The surface that the binder covers on the SipL SPOCS domain-containing protein from Kurthia zopfii is built from helices, strands and loops, and it mixes two characters. Much of it is greasy, with several phenylalanines, a tyrosine, a tryptophan and a valine. Set among these are charged residues of both signs. The binder is a nanobody, a single antibody domain that reaches its target mainly through three loops, CDR1, CDR2 and CDR3. Every structure and every binding effect described here is computed, not measured in a laboratory. Residues are numbered sequentially along each chain as shown, not by an antibody scheme.

Target sequence: MKVERSSLEIPAHIHTNIELEKEMHIPIGKILKAVTCTFNSEILLIIVPLDKIISLSKCEKLDGDFEIIGDFEVIEEIFNSTSTTKIYLDRSLFFQPEYYVLDWHVRMVRLVLLEEIIQSINFNAWVDFTE

Starting nanobody: QVKLEESGGGLVQAGGSLRLSCAASGSTDSIDSMGWFRQAPGKEREFVADIEDDSGTTYYADSVKGRFTIYRDNYKNTVYLQMNSLKPEDTAVYYCNAFVQSELRLYWGQGTQVTVSS

A model of the two together, with the target as the first chain:
């Protein structure tokens, strides 16, 4: 299946998501990111599309101390299920059947089906944190 | 705070049907979604189905789409999983869960065994 092809190299002249979208036809809304947070001092990851932001109003409803640490790349270790870190999938992921996993460090991109994400990530729950 | 009690598991022949039930008690007003995972011996736990409390929106793993249906009763304290066209590969312990987003907490039932004989 062409959609399930392995990693593709990002050409050396491409340096930004805008260039990636224009030259490789990879929309930023199809790129995954991991938002690292703490909740009551426990580290957690929320997997969302890159163009989504965590809603402050939804976070205000949490019964505890919540802090956004930052946005990070979704890397292959998330798919290996070796971590005890709690991982949540945001429900905005359901709007598209496939996403790109982008790794600027090694300059690789891989297309991943939503079903593949659901089956291979050992996630704790679906969440509704984006706007 | 949330307690879940599953029922409806059992032994069934391939092609048969079962309905699982999961009754929630305790602080049920805070539940945002309920769903099912399953685990076969020697395998990782896998997602089966989920239903959002307010919207009623449902989600399914590809392996069960068209065969399984998740739904709630009108008072939203019980979720059901209707399993049709059962296959031996559906054999697993089925775990009900409830997610409370305000706590970022997932509550689990004890599990109910489903065995599909060929």
């Amino acid at each position: 299946m062409k959609v399930e092809r392995s990693s593709l190299e990002i050409p050396a002249h491409i340096h930004t998501n805008i260039e990636l979208e224009k030259e490789m036809h990879i929309p930023i809304g199809k790129i995954l990111k991991a938002v690292t947070c703490t909740f009551n001092s426990e580290i957690l990851l929320i997997i969302v599309p890159l163009d989504k932001i965590i809603s402050l109003s939804k976070c205000e409803k949490l019964d505890g101390d919540f802090e956004i640490i930052g946005d990070f790349e979704v890397i292959e270790e998330i798919f290996n299920s070796t971590s005890t870190t709690k991982i949540y999938l945001d429900r905005s992921l359901f709007f598209q059947p496939e996403y790109y996993v982008l790794d600027w460090h090694v300059r690789m991109v891989r297309l991943v089906l939503l079903e593949e994400i659901i089956q291979s990530i050992n996630f704790n729950a679906w969440v509704d944190f984006t706007e | 705070q949330v307690k879940l009690e599953e029922s409806g598991g059992g032994l069934v022949q391939a092609g048969g049907s079962l309905r699982l039930s999961c009754a929630a008690s305790g602080s049920t007003d805070s539940i945002d979604s309920m769903g099912w995972f399953r685990q076969a011996p020697g395998k990782e736990r896998e997602f089966v189905a989920d239903i959002e409390d307010d919207s009623g929106t449902t989600y399914y793993a590809d392996s069960v789409k068209g065969r399984f249906t998740i739904y709630r009763d009108n008072y939203k304290n019980t979720v059901y999983l209707q399993m049709n066209s059962l296959k031996p590969e559906d054999t697993a312990v089925y775990y009900c869960n409830a997610f409370v987003q305000s706590e970022l907490r997932l509550y689990w039932g004890q599990g109910t065994q489903v065995t599909v004989s060929s």

In the starting model, the binder's Asp50 and Glu52 in CDR2 both form salt bridges with the target's Arg91, and Ser33 in CDR1 hydrogen-bonds to the same arginine. From CDR3, the binder's Phe99 lies against the target's Tyr88, Ala125 and Val127, while Leu104 nestles against Phe39, Leu62 and Phe129. Framework residues Phe37 and Phe47 cover the target's Phe123. Each variant below changes one or two binder residues and is compared with the running best, which at first is this starting design.

The first variant carries two CDR3 substitutions, S102L and L106I. It is far inferior by the score, and the running best stays as it is. Binder Ser102 shares a backbone-to-backbone hydrogen bond with the target's Asp63, and Leu106 only grazes Asn124 and Ala125. With both changes, the model no longer places the binder with confidence. Leucine has the same backbone as serine, so the contacts alone do not explain the loss, nor can it be assigned to either substitution.

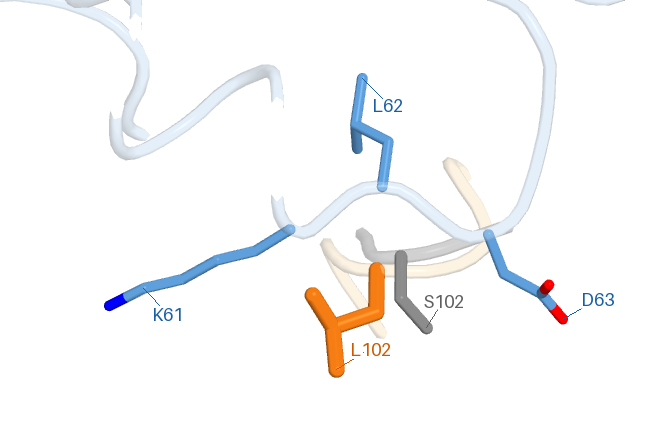
S102L, with the old binder side chain in gray, the new one in orange, and the target's Lys61, Leu62 and Asp63 in blue. Here and below, any dashes link polar atoms that lie close in one sampled model; the description keeps to bonds found in a majority of the models.

Next comes D50Q, a single substitution in CDR2. Predicted affinity is much lower, and the variant is set aside. Asp50 of the binder makes a salt bridge with the target's Arg91 and also rests against Trp126. Glutamine is polar but uncharged, so the likely problem is that it cannot replace the ionic partner Arg91 had. No reliable placement emerges for the variant.

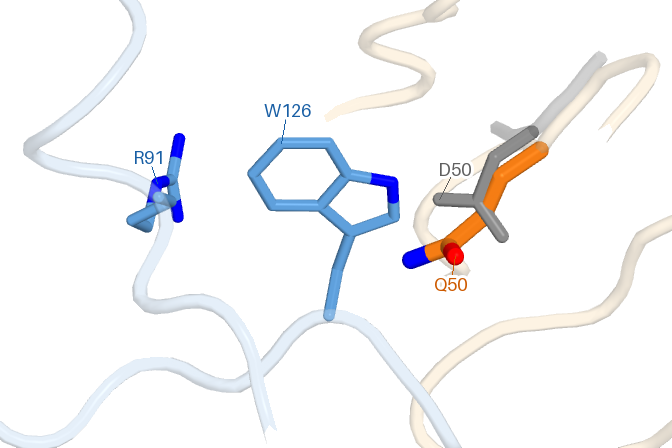
D50Q beside the target's Arg91 and Trp126.

Two CDR3 positions change together in the variant with Q101Y and L106M. A large predicted loss follows, so neither is kept. Binder Gln101 uses its side chain to hydrogen-bond to the backbone of the target's Asp128, and it also touches Phe129. Tyrosine is considerably bulkier than glutamine and may crowd this spot, but the methionine at 106 changes at the same time, and the model gives no dependable pose to settle the matter.

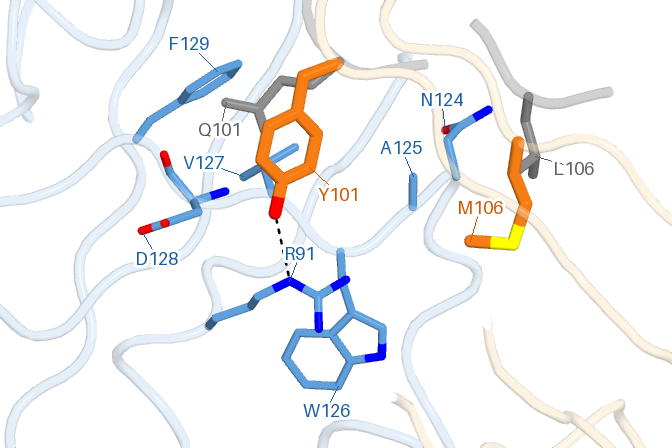
Q101Y and L106M, with the target's Arg91, Asn124 to Phe129 shown around them.

L106N is then tried alone. Predicted binding is essentially unchanged, and the running best keeps its leucine. Where binder Leu106 has only light contact with the target's Asn124 and Ala125, the asparagine side chain hydrogen-bonds to the backbone of Asn124. The new polar contact perhaps just offsets the greasy surface given up, leaving this edge position tolerant of the swap.

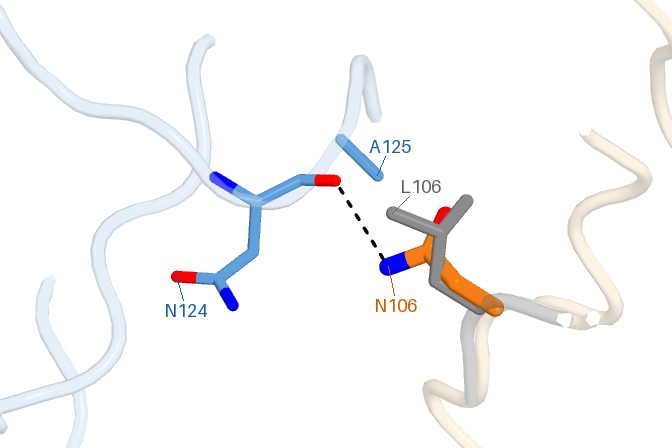
L106N at the target's Asn124 and Ala125.

The following variant combines S33G in CDR1 with L104F in CDR3. It is predicted to impair binding severely, and the running best is retained. Binder Ser33 hydrogen-bonds to the target's Arg91; glycine has no side chain with which to take over that role, which may contribute. Leu104, meanwhile, sits against Phe39, Leu62 and Phe129, and its backbone hydrogen-bonds to Tyr88. With no trustworthy pose for the pair, the share of each change stays unknown.

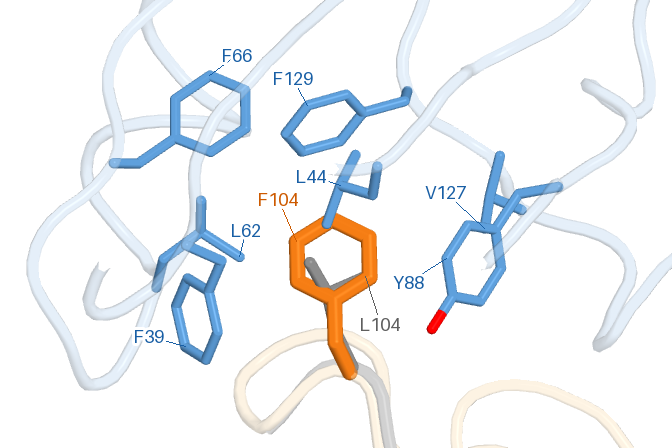
L104F among the target's Phe39, Leu44, Leu62, Phe66, Tyr88, Val127 and Phe129.

E52Y in CDR2 is paired with L106F in CDR3. By the score this variant is far inferior, and it is dropped. Binder Glu52 both touches the target's Arg91 and forms a salt bridge with it, an ionic link tyrosine cannot make. Both incoming side chains are also large aromatics, so crowding is a possible cause. The model finds no confident arrangement, and the two effects cannot be separated.

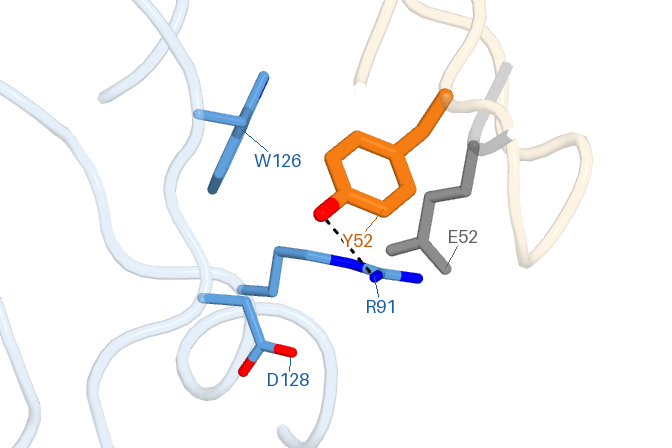
E52Y near the target's Arg91, Trp126 and Asp128.

Q101V returns to CDR3 as a single substitution. Predicted affinity is higher, and this variant becomes the running best, carrying Val101 forward. The side-chain hydrogen bond to the backbone of the target's Asp128 disappears, while valine rests on Lys61 and Phe129. Elsewhere, the backbone of binder Phe47 gains a hydrogen bond to the target's Gln119, and binder Glu52 now lies near Asp128, another negative charge. A small nonpolar side chain is a sensible neighbor for Phe129, but with one contact lost and others gained, the contacts explain the improvement only in part.

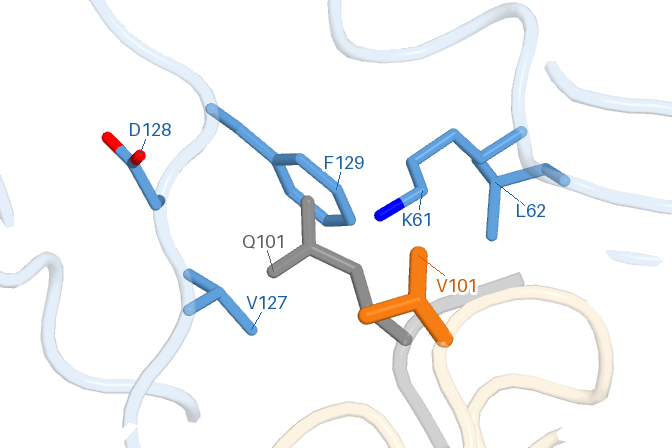
Q101V with the target's Lys61, Leu62, Val127, Asp128 and Phe129.

Onto that background go S33T in CDR1 and L104I in CDR3. The pair brings a large predicted loss, and Val101 alone remains the running best. Both substitutions look mild: threonine keeps serine's hydroxyl, and isoleucine is as greasy as leucine. Yet the model loses its confident placement, and with it the view of Ser33's bond to the target's Arg91 and of Leu104's packing against Phe39, Leu62, Tyr88 and Phe129. Isoleucine's different branching may fit less well, though the pairing leaves that unproven.

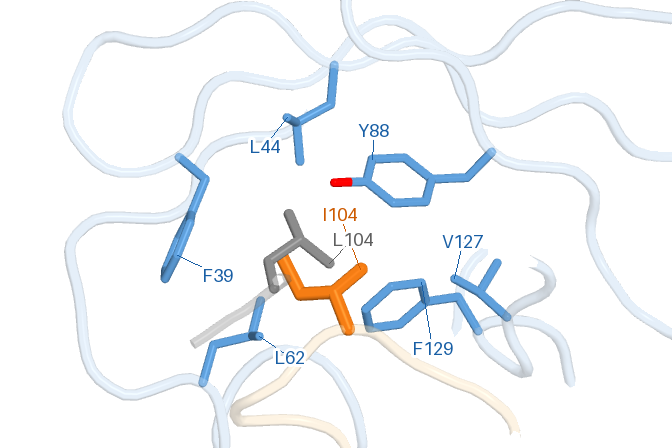
L104I among the target's Phe39, Leu44, Leu62, Tyr88, Val127 and Phe129.

Another pair joins E52Q in CDR2 to F99V in CDR3. Predicted binding is greatly reduced, and neither substitution is adopted. Glutamine removes the charge that binder Glu52 uses with the target's Arg91, although it also removes a negative charge from the vicinity of Asp128. Valine offers much less surface than Phe99 has for Tyr88, Ala125 and Val127, which is a plausible weakness. No dependable pose shows which change matters more.

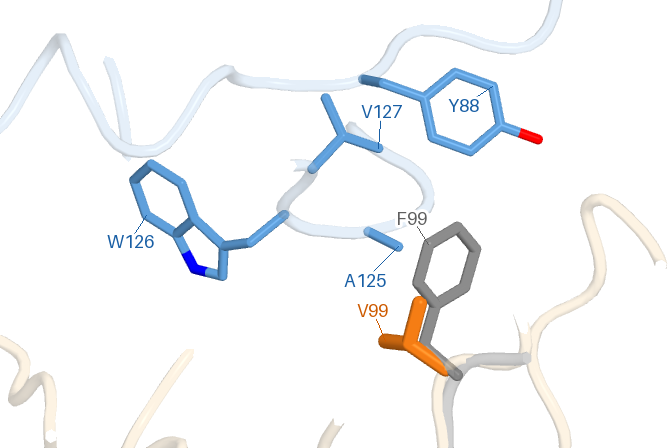
F99V, laid onto the earlier design's pose, with the target's Tyr88, Ala125, Trp126 and Val127.

The next variant holds F99R and E103Q, both in CDR3. It is far inferior by the score, so Phe99 and Glu103 stay. Phe99 of the binder occupies a largely nonpolar setting made by the target's Tyr88, Ala125 and Val127, and a charged arginine is probably ill suited to it. Glu103 makes only glancing contact with Phe39. The paired test cannot say whether its replacement plays any part, and the variant has no trustworthy pose.

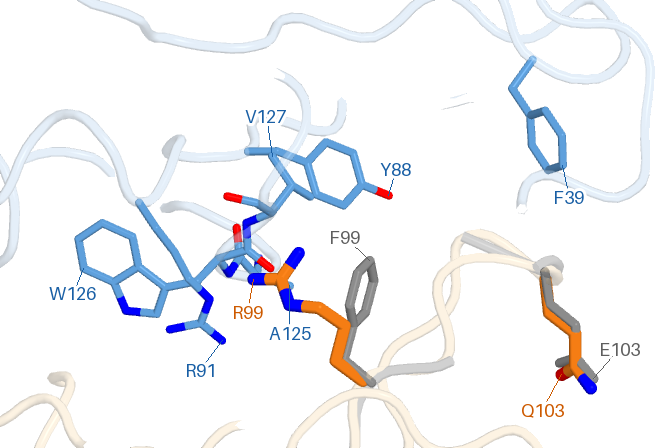
F99R and E103Q, laid onto the earlier design's pose, near the target's Phe39, Tyr88, Arg91, Ala125, Trp126 and Val127.

F99W tests the same CDR3 position by itself. The predicted loss is again large, and Phe99 is retained. Tryptophan keeps the aromatic, mostly greasy character that suits the target's Tyr88, Ala125 and Val127, but it is bigger than phenylalanine. Since nothing else changes, the loss belongs to this substitution, and excess size is the likeliest explanation, though no confident pose confirms it.

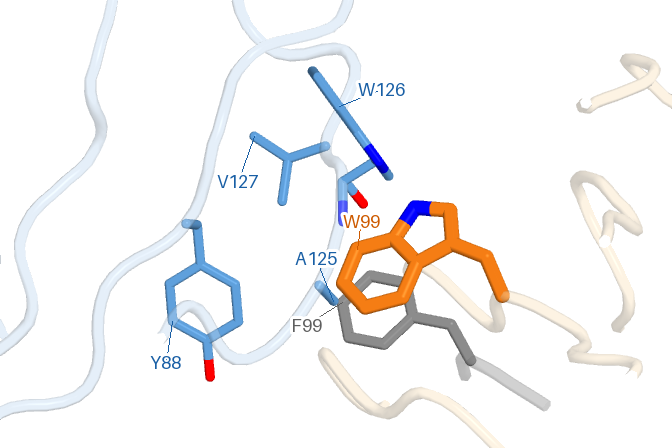
F99W beside the target's Tyr88, Ala125, Trp126 and Val127.

D32S in CDR1 and S102D in CDR3 come together. The variant is predicted to impair binding badly, and the running best does not change. Binder Asp32 forms a salt bridge with the target's Lys61, and serine has no charge to maintain it. At 102, aspartate brings a negative charge next to the target's negative Asp63, where repulsion is a reasonable suspicion. The model cannot place this variant reliably, and the two contributions remain entangled.

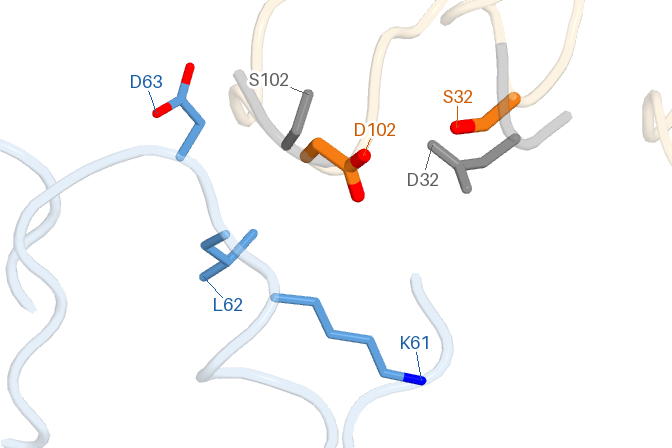
S102D and D32S with the target's Lys61, Leu62 and Asp63.

Y59W in CDR2 is combined with L104R in CDR3. Predicted affinity is much lower, and both original residues stay. Here the model settles into a different pose. Binder Tyr59, which touches the target's Arg91 and Phe94, gives way to a tryptophan against Arg91 and Phe95. Arg104 leaves the greasy surroundings of Leu104 and lies instead by Ile118 and Phe123, hydrogen-bonding to Asn122 and to the backbone of Gln119. A charged side chain probably suits Leu104's old site poorly, but the tryptophan may also contribute.

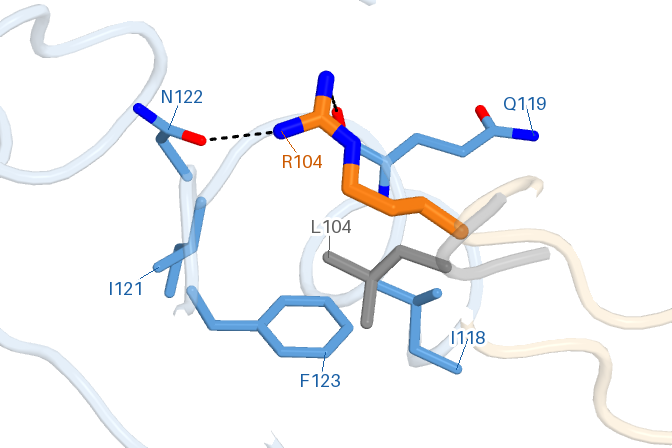
L104R in the new pose, with the old binder laid onto it, near the target's Ile118, Gln119, Ile121, Asn122 and Phe123.

E52V in CDR2 is introduced along with S102R in CDR3. This variant is superior by the score and becomes the running best, now holding Val101, Val52 and Arg102. Val52 still touches the target's Arg91 but loses the salt bridge, and the nearby clash of like charges with Asp128 goes too. Arg102 keeps the backbone hydrogen bond to Asp63 and adds side-chain contact with it. Positive arginine beside negative aspartate is a favorable match and may drive the predicted gain, but the pair does not isolate it.

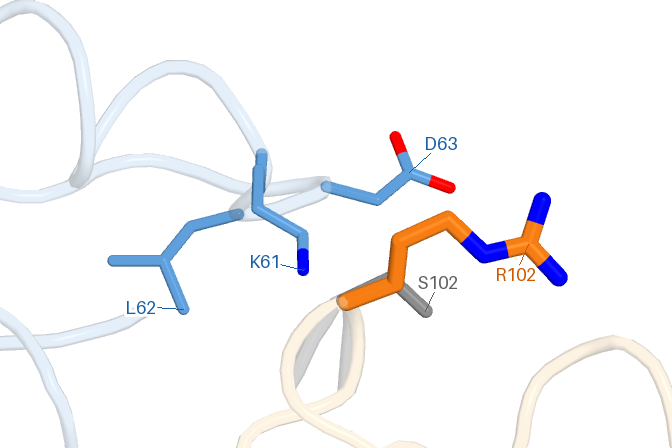
S102R with the target's Lys61, Leu62 and Asp63.

Two CDR3 substitutions, V101E and L106N, are now made on the improved design. Predicted binding is about the same, so Val101 and Leu106 are kept. The glutamate side chain hydrogen-bonds to the backbone of the target's Asp128 and still touches Phe129, but it gives up Lys61. Asn106 hydrogen-bonds to the backbone of Asn124. Binder Arg102 gains a salt bridge with Asp63, while binder Glu103 comes close to that same negative residue. These mixed changes may simply balance out.

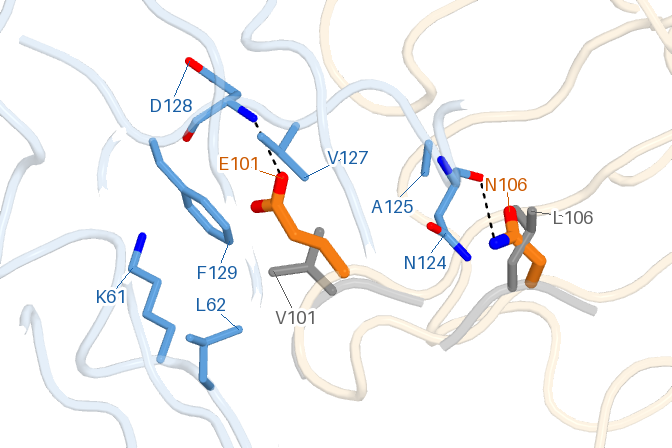
V101E and L106N with the target's Lys61, Leu62, Asn124, Ala125, Val127, Asp128 and Phe129.

D53I in CDR2 accompanies E103R in CDR3. The variant is predicted to improve binding, and both substitutions join the running best. Residue 53 has no steady contact with the target before or after, so the interface offers no explanation for any effect there. At 103, glutamate merely brushed Phe39, whereas arginine forms a salt bridge with the target's Asp63. That pairing of opposite charges is the more visible candidate for the gain, without being proven as its source. Binder Leu106 also settles against Asn124, while Leu104 loses its contact with Tyr88.

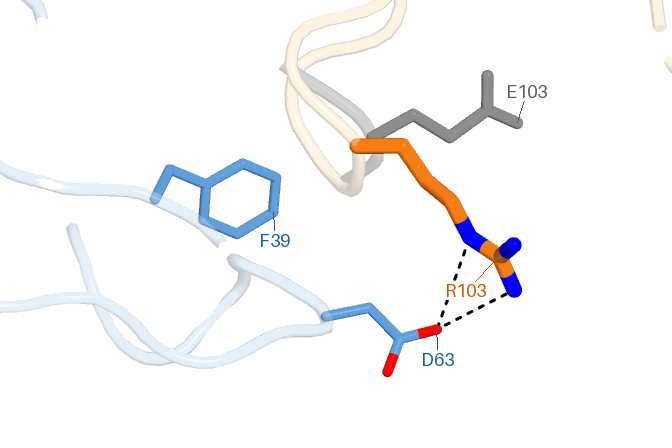
E103R with the target's Phe39 and Asp63.

L106F is the next substitution, alone in CDR3. A large predicted loss results, and Leu106 remains. Phenylalanine does reach more of the target, touching Lys86 as well as Asn124, but binder Ser33 loses its hydrogen bond to Arg91 on another part of the interface. The larger ring may disturb the overall fit, so extra contact at one position does not ensure a better predicted complex.

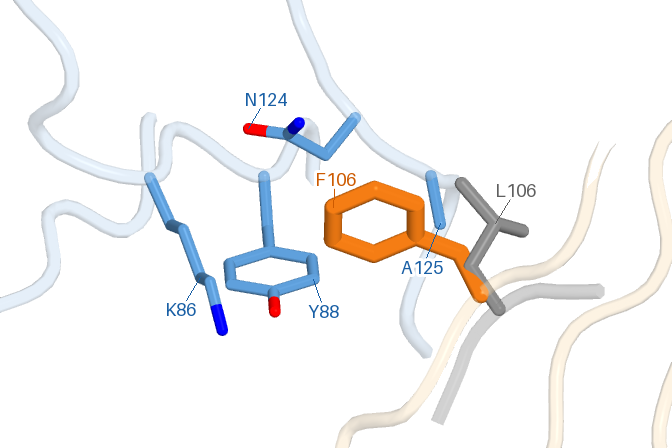
L106F with the target's Lys86, Tyr88, Asn124 and Ala125.

The overall best is therefore the variant with E52V, D53I, Q101V, S102R and E103R. Its predicted affinity is far higher than the starting design's, and its modelled interface is confident. Whether it truly binds is unknown.

Final nanobody: QVKLEESGGGLVQAGGSLRLSCAASGSTDSIDSMGWFRQAPGKEREFVADIVIDSGTTYYADSVKGRFTIYRDNYKNTVYLQMNSLKPEDTAVYYCNAFVVRRLRLYWGQGTQVTVSS

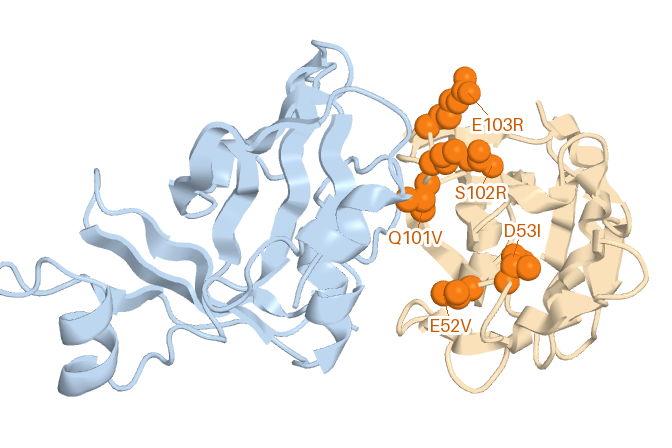
The whole final complex, with the target in pale blue, the binder in pale orange, and the side chains that differ from the start as orange spheres.

What the predictions favor on this target is a greasy core with well-matched charges around it. The clearest demands are at binder positions 50 and 99, where single substitutions are costly. Position 50 wants a negative side chain for the target's Arg91, and uncharged glutamine does not suffice. Position 99 wants phenylalanine against Tyr88, Ala125 and Val127; tryptophan alone fails there, and valine and arginine fail in pairs.

Leucine at 104 is also favored, facing Phe39, Leu62 and Phe129, although phenylalanine, isoleucine and arginine were each tried only alongside another change. The same caution covers Ser33, Asp32 and Tyr59, whose contacts with Arg91, Lys61 and Phe94 argue for leaving them alone.

Near the target's Asp63, the predictions favor positive side chains at 102 and 103 and give reason to avoid negative ones, though each arginine arrived with a partner. Position 52 can do without its salt bridge, at least in the company of Arg102, and valine serves there. At 101, valine improves on glutamine, and glutamate does about as well as valine when paired with Asn106; bulky tyrosine is a doubtful choice. Position 106 accepts leucine or asparagine but not phenylalanine. The broader lesson is to match charge at Arg91 and Asp63, keep the greasy contacts closely fitted, and distrust added bulk even when it brings added contact.